Changes to a minibinder against a HutD family protein

The target is a HutD family protein from Saprolegniaceae, possibly a single domain of it. The binding site consists mainly of β-strands, with a few adjoining loop residues. Every structure and outcome here is computed, and none comes from a laboratory measurement.

Target sequence: MPEWQHAAFDDIEPTPWKNGGGETRQLVAWPSPDEWRVRVSIADVTQDGPFSAFDGIRRWFTVLSGDGVRLFDDVDIRVGDKLFEFDGGLAPPCVLLGSAVRDFNVMFREDDKAGRMQVTNAQATNSLYAIGARFVGLYSVDGGSMVVNGMESIKVAPMSLVWAEDASVELTFVANGHSAAYWLHLE

Starting binder, 67 residues: MDDAAMTPDERAAYDELVAAIEERGEVDPEHILERLQQLPAAERPQVLRRLARFLRRHPGRLIIILA

In the starting model, the binder's C-terminal strand pairs with a target strand through backbone hydrogen bonds, binder I63 to target I131, I65 to Y129 and A67 to S127. The binder's second and third helices lie against target Y129, I131 and nearby residues. Each candidate is made from the current lead, initially this design, and compared with it.

1. The candidate changes A to I at position 67, the binder's C-terminus. Predicted binding goes down. A67 makes a backbone hydrogen bond to target S127, but the variant cannot be placed on the target with confidence, so there are no new contacts to explain the decline. The starting design remains the lead.

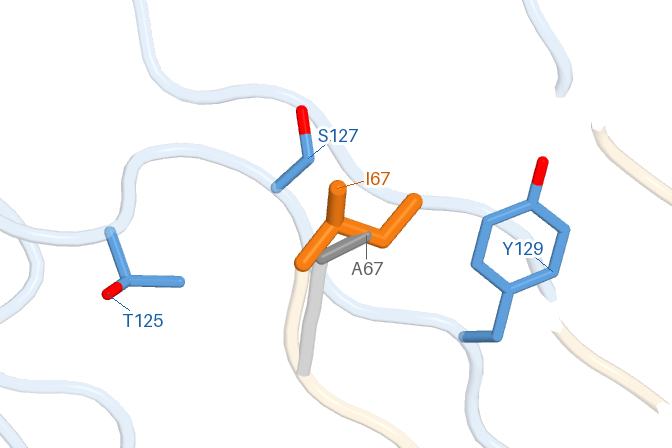
A to I at position 67 near target T125, S127 and Y129, with the old side chain gray, the new one orange and target residues blue. These views use one predicted model apiece and draw its polar contacts as dashes; the text follows the consensus of the predictions, so the two can differ.

2. The consequence of changing A to G at position 52, in the third helix, is stronger predicted binding. A52 rests against target I131, whereas glycine only grazes I131, G132 and S168. Binder L55 gains contact with I131 and binder I32 loses it. Removing the methyl group may let the helix settle differently over the site. This candidate becomes the current lead.

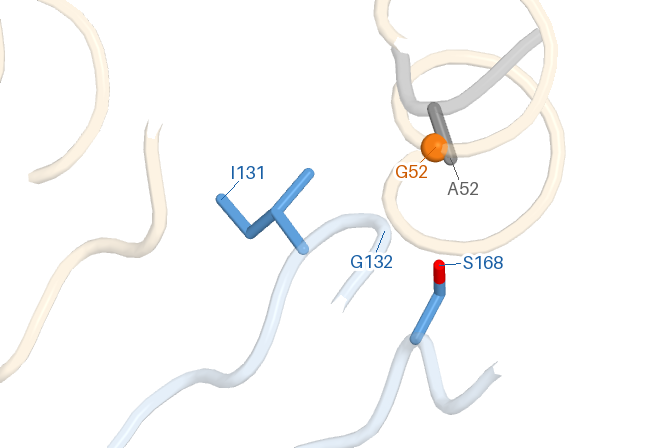
A to G at position 52, with target I131, G132 and S168.

3. Changing L to N at position 36, in the second helix, looks like a large step backward for predicted binding. L36 lies against target Y129, and the variant has no reliable modelled position. A small polar amide is probably a poor substitute for leucine as cover for an aromatic ring. The change is dropped.

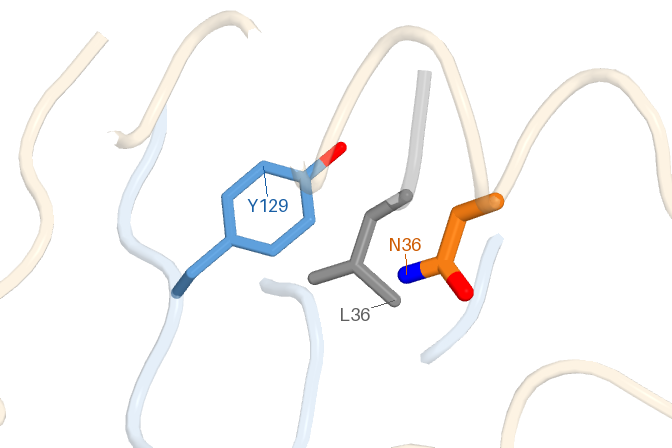
L to N at position 36, with target Y129.

4. With L to F at position 33 and L to N at position 66, the binder's predicted hold loosens. In the second helix, F33 meets target Y129 as the leucine does. In the strand, both L66 and N66 only brush target S127 to Y129, and a light touch on T125 disappears. Binder Q37 gains a hydrogen bond to Y129. These contacts do not explain the decline or assign it to either change, and neither is kept.

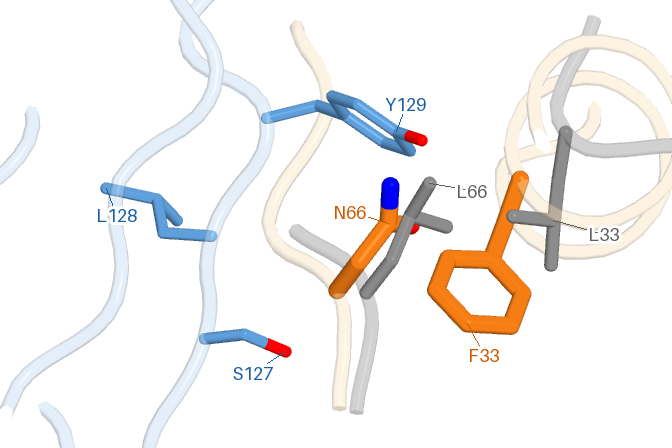
L to F at position 33 and L to N at position 66, with target S127, L128 and Y129.

5. The candidate changes L to I at position 48 and A to I at position 67. Predicted binding goes up. In the third helix, I48 keeps the leucine's contacts with target Y129, S168 and V169 but gives up I131 and E170. In the current lead, A67 only skims target T125 and S127, whereas I67 forms a backbone hydrogen bond to S127 and lies along S127, L128 and Y129. Binder Q37 gains a hydrogen bond to Y129, and binder L55 loses its contact with I131.

The end of the strand appears better anchored, but the same change at 67 lowers predicted binding in candidate 1. Its effect may depend on G52 or I48, and neither change can take the credit alone. Both enter the current lead.

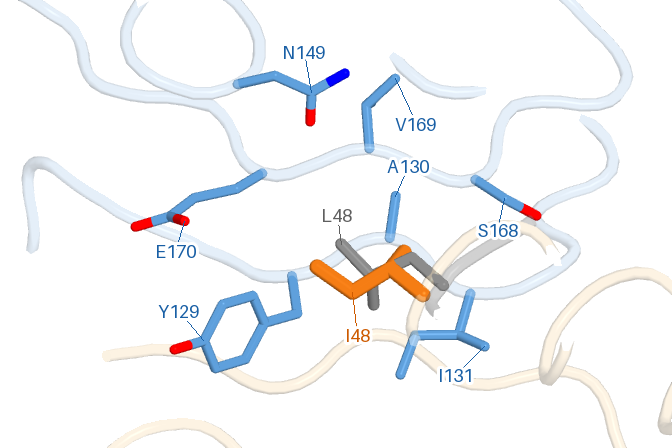
L to I at position 48, with target residues including Y129, I131, S168 and V169.

6. Changing I to R at position 48 and L to D at position 55 results in much weaker predicted binding. In the lead, I48 sits against target Y129, S168 and V169, and L55 lightly touches I131. The variant yields no dependable complex. Both changes put charge on the helix face that covers these largely nonpolar residues, a plausible cause, and both are discarded.

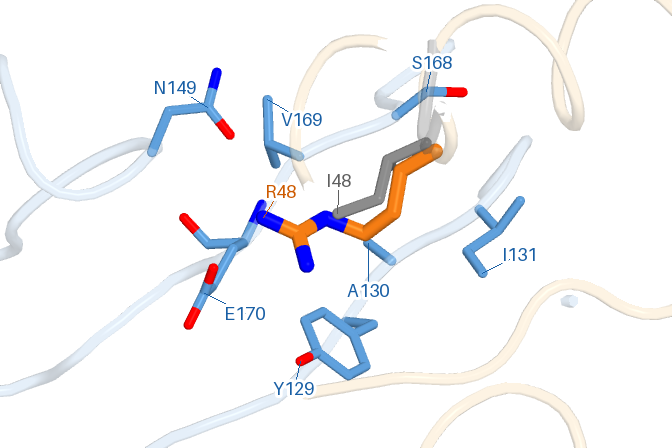
I to R at position 48, laid onto the earlier design's pose, with target residues including Y129, I131, S168 and V169.

7. Changing K for the existing residue, I to K at position 64, looks like a setback for predicted binding. From the binder strand, I64 contacts target A130, H185 and E187. Lysine only grazes Q118 and E187, and the hydrogen bond from binder Q37 to target Y129 is lost. The nearby glutamate apparently does not repay the loss of a branched nonpolar side chain. The lead keeps I64.

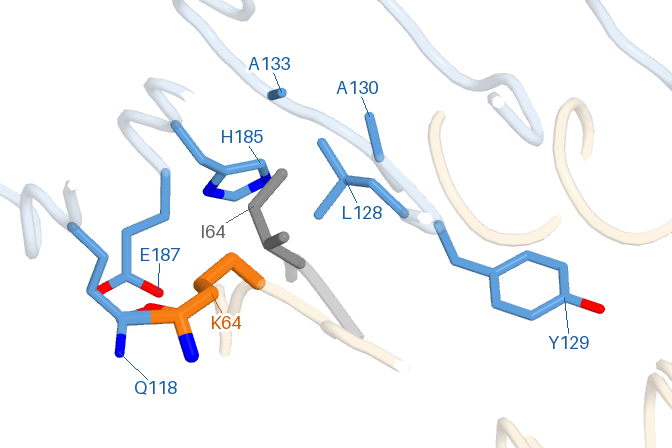
I to K at position 64, with target residues including Q118, A130, H185 and E187.

8. With I to M at position 48 and I to R at position 63, the modelled hold weakens. M48 keeps the isoleucine's partners, also reaches target I131 and E170, and hydrogen bonds to S168 through backbone. R63, however, loses the strand's backbone bond to I131 and only brushes target E187. Binder Q37 also loses its bond to Y129. Disrupted strand pairing is the likelier cause, though the changes are not separated. Neither is kept.

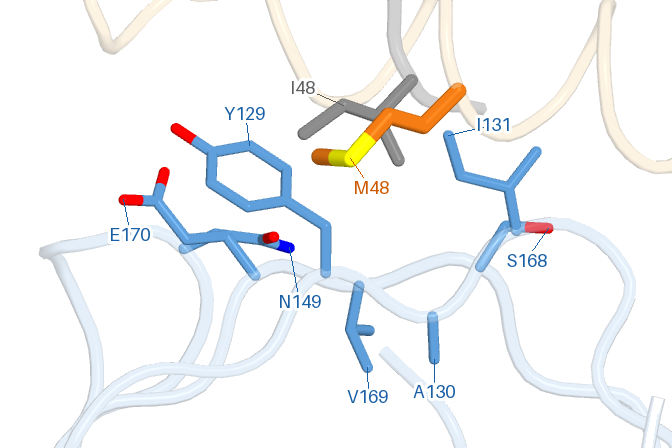
I to M at position 48, with target residues including Y129, I131, S168, V169 and E170.

9. The candidate changes L to E at position 55 and I to N at position 65. Predicted binding falls sharply. L55 lightly touches target I131, while E55 has no consistent partner. I65 both lies against target Y129 and bonds to its backbone, while N65 only skims R116 and Q118. Binder Q37's bond to Y129 also goes. Asparagine favors strands less than isoleucine does and may undo the central pairing, although E55 could contribute. The lead is unchanged.

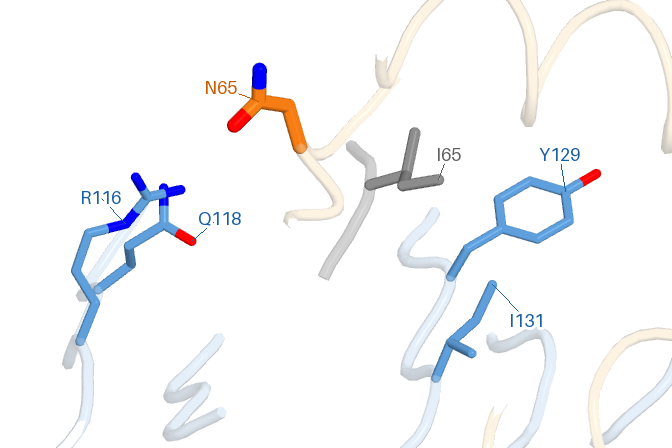
I to N at position 65, with target R116, Q118, Y129 and I131.

10. The consequence of I to L at position 48 and I to E at position 67 is greatly weakened binding in the prediction. The restored L48 regains target I131 and E170. E67 loses the backbone bond to target S127 and the close fit along S127 to Y129, merely grazing T125 and S127. Binder Q37 loses its bond to Y129. Since earlier leads accommodate L48, the glutamate is the stronger suspect. Both changes are dropped.

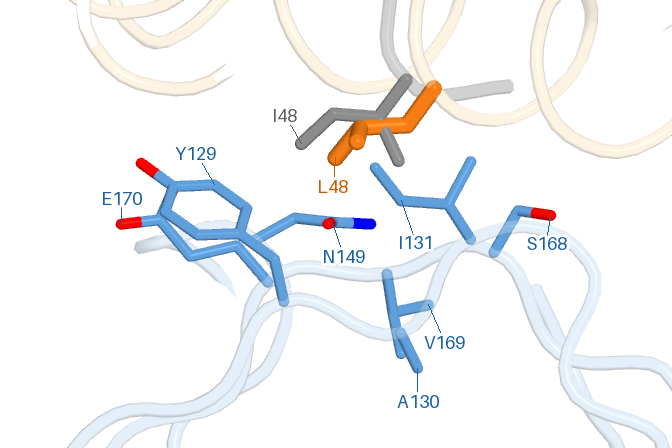
I to L at position 48, with target residues including Y129, I131, S168, V169 and E170.

11. Changing R to K at position 49, in the third helix, makes little difference to predicted binding. Both side chains are positively charged and only brush target S168, which suggests a peripheral position. The lead retains R49.

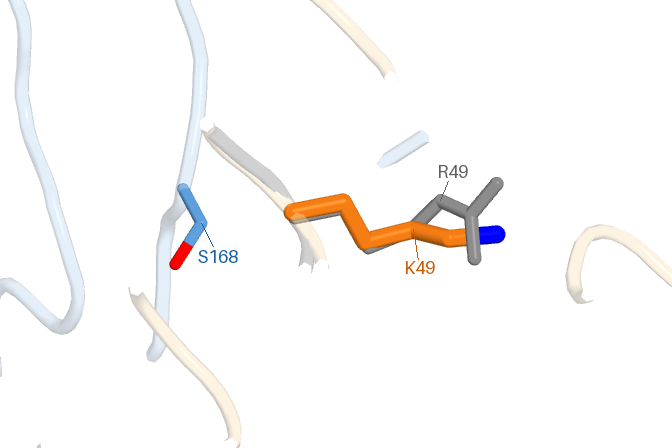
R to K at position 49, with target S168.

12. With L to Q at position 62, in the loop before the binder strand, the predicted hold tightens. Glutamine keeps the leucine's contacts with target G132 and E187 and gives up R134. Binder L55 regains target I131 and binder I64 gains L128, while Q37 loses its bond to Y129. A polar amide may suit this spot beside charged residues and let nearby nonpolar side chains seat better. This candidate becomes the current lead.

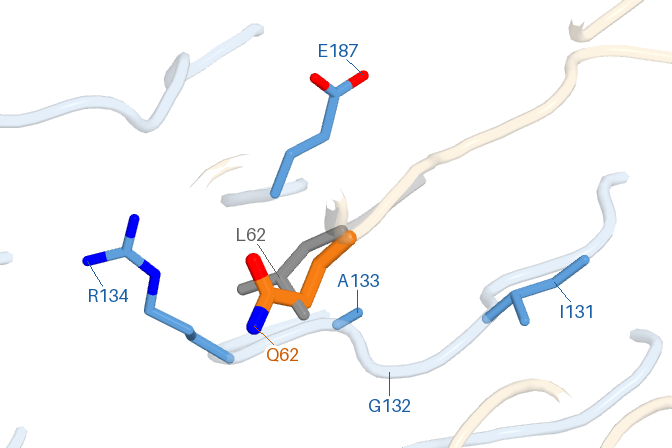
L to Q at position 62, with target residues including G132, R134 and E187.

13. The candidate changes L to M at position 55. Predicted binding stays about level. Methionine lies against target I131 just as leucine does, so either nonpolar side chain seems able to supply this contact. L55 stays in the lead.

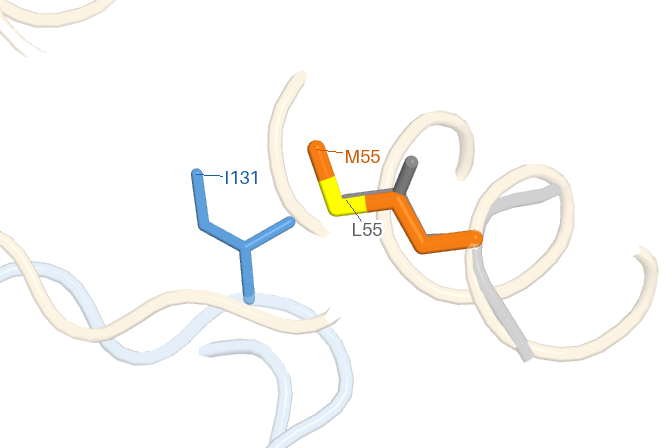
L to M at position 55, with target I131.

14. Changing L to I at position 51 and I to E at position 63 results in far weaker predicted binding. In the third helix, I51 preserves the contact with target I131. E63 loses both the side-chain contact and the backbone bond to I131 and lies instead against target E187, a like charge. Binder R44 loses its salt bridge to target E170, L55 leaves I131 and Q62 leaves G132. As in candidate 8, charge at 63 accompanies broken pairing, which points to E63 without isolating it. Neither change is kept.

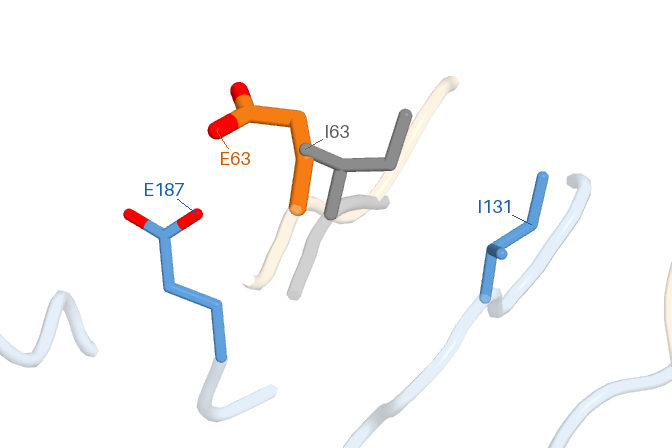
I to E at position 63, with target I131 and E187.

15. Changing R to K at position 49, now in the lead carrying Q62, looks about neutral for predicted binding. Either residue only grazes target S168. The salt bridge from binder R44 to target E170 disappears with no clear cost, suggesting that it contributes little. The lead is unchanged.

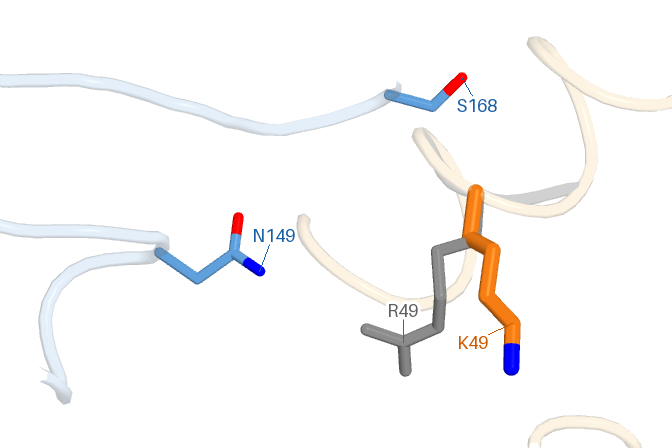
R to K at position 49, with target N149 and S168.

16. With I to R at position 48 and G to Y at position 52, the predicted hold loosens greatly. In the lead, I48 contacts target Y129, S168 and V169, and G52 sits just off I131, G132 and S168. No trustworthy placement emerges for the variant. Arginine brings charge to a largely nonpolar contact, as in candidate 6, and tyrosine probably crowds the space over I131. Either could be responsible, and both are dropped.

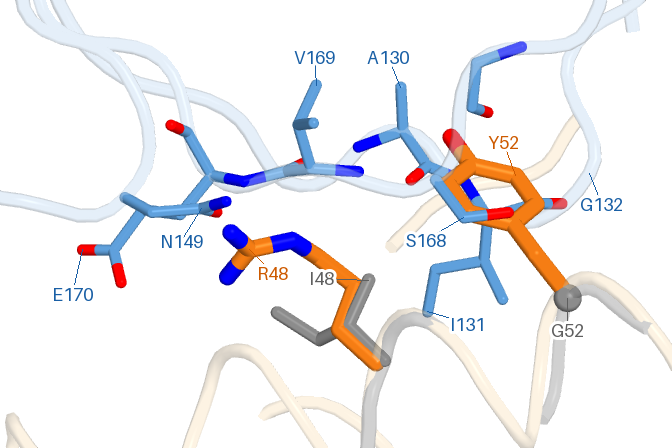
I to R at position 48 and G to Y at position 52, laid onto the earlier design's pose, with target residues including I131, G132, S168 and V169.

17. The candidate changes L to A at position 66. Predicted binding goes down. In this lead, L66 lies against target T120 and L128, whereas alanine only skims T125, S127 and L128. Binder I67 also loses L128, and binder L55 loses I131. Alanine appears too short to support this end of the strand, and L66 is retained.

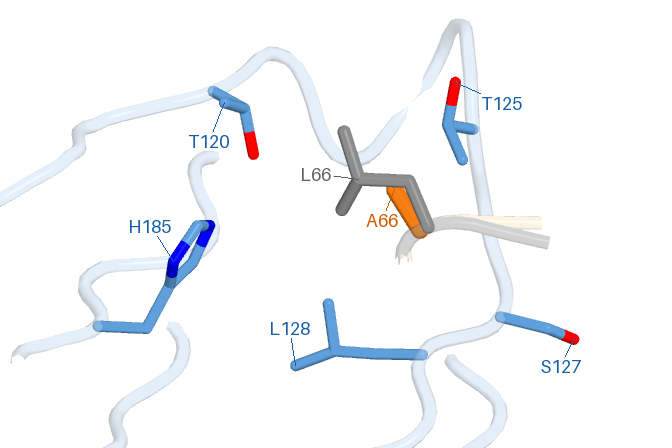
L to A at position 66, with target residues including T120, T125, S127 and L128.

The best design overall is candidate 12, which carries L to I at position 48, A to G at 52, L to Q at 62 and A to I at 67. Its predicted binding is far better than that of the starting design, and its interface is modelled with confidence.

Final sequence: MDDAAMTPDERAAYDELVAAIEERGEVDPEHILERLQQLPAAERPQVIRRLGRFLRRHPGRQIIILI

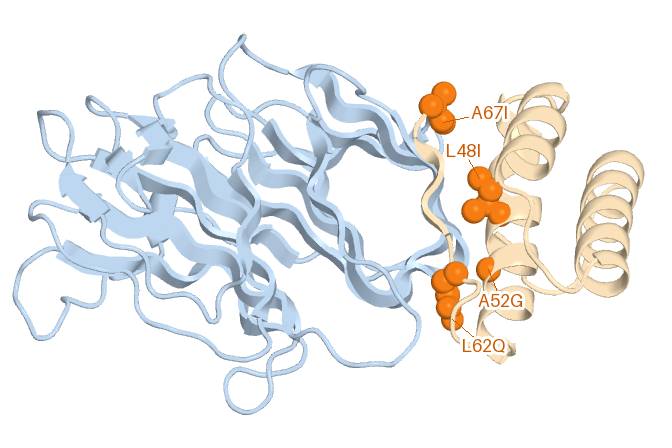
The whole final complex, with the target pale blue, the binder pale orange and side chains that differ from the start as orange spheres.

Against this target, the predictions favor a nonpolar strand whose positions 63, 65 and 67 pair with the backbone of target I131, Y129 and S127. Isoleucine serves at all three, though its value at 67 depends on the rest of the design. Between them, I64 and L66 supply bulk against target L128, A130, H185 and T120. In the preceding loop, polar Q62 is preferred to leucine beside target G132 and E187.

On the helices, the predictions favor nonpolar side chains at binder 33, 36 and 48 around target Y129, and at 51 and 55 over I131, with glycine at 52. Position 55 accepts leucine or methionine, and 49 accepts arginine or lysine. Binder R44 and R56 form salt bridges to target E170 and D166, but the first appears dispensable and the second is untested.

The predictions disfavor asparagine at 36, lysine at 64 and alanine at 66. On the less certain evidence of paired changes, they also disfavor charge at 48, 55, 63 or 67, asparagine at 65 or 66, and a bulky ring at 52.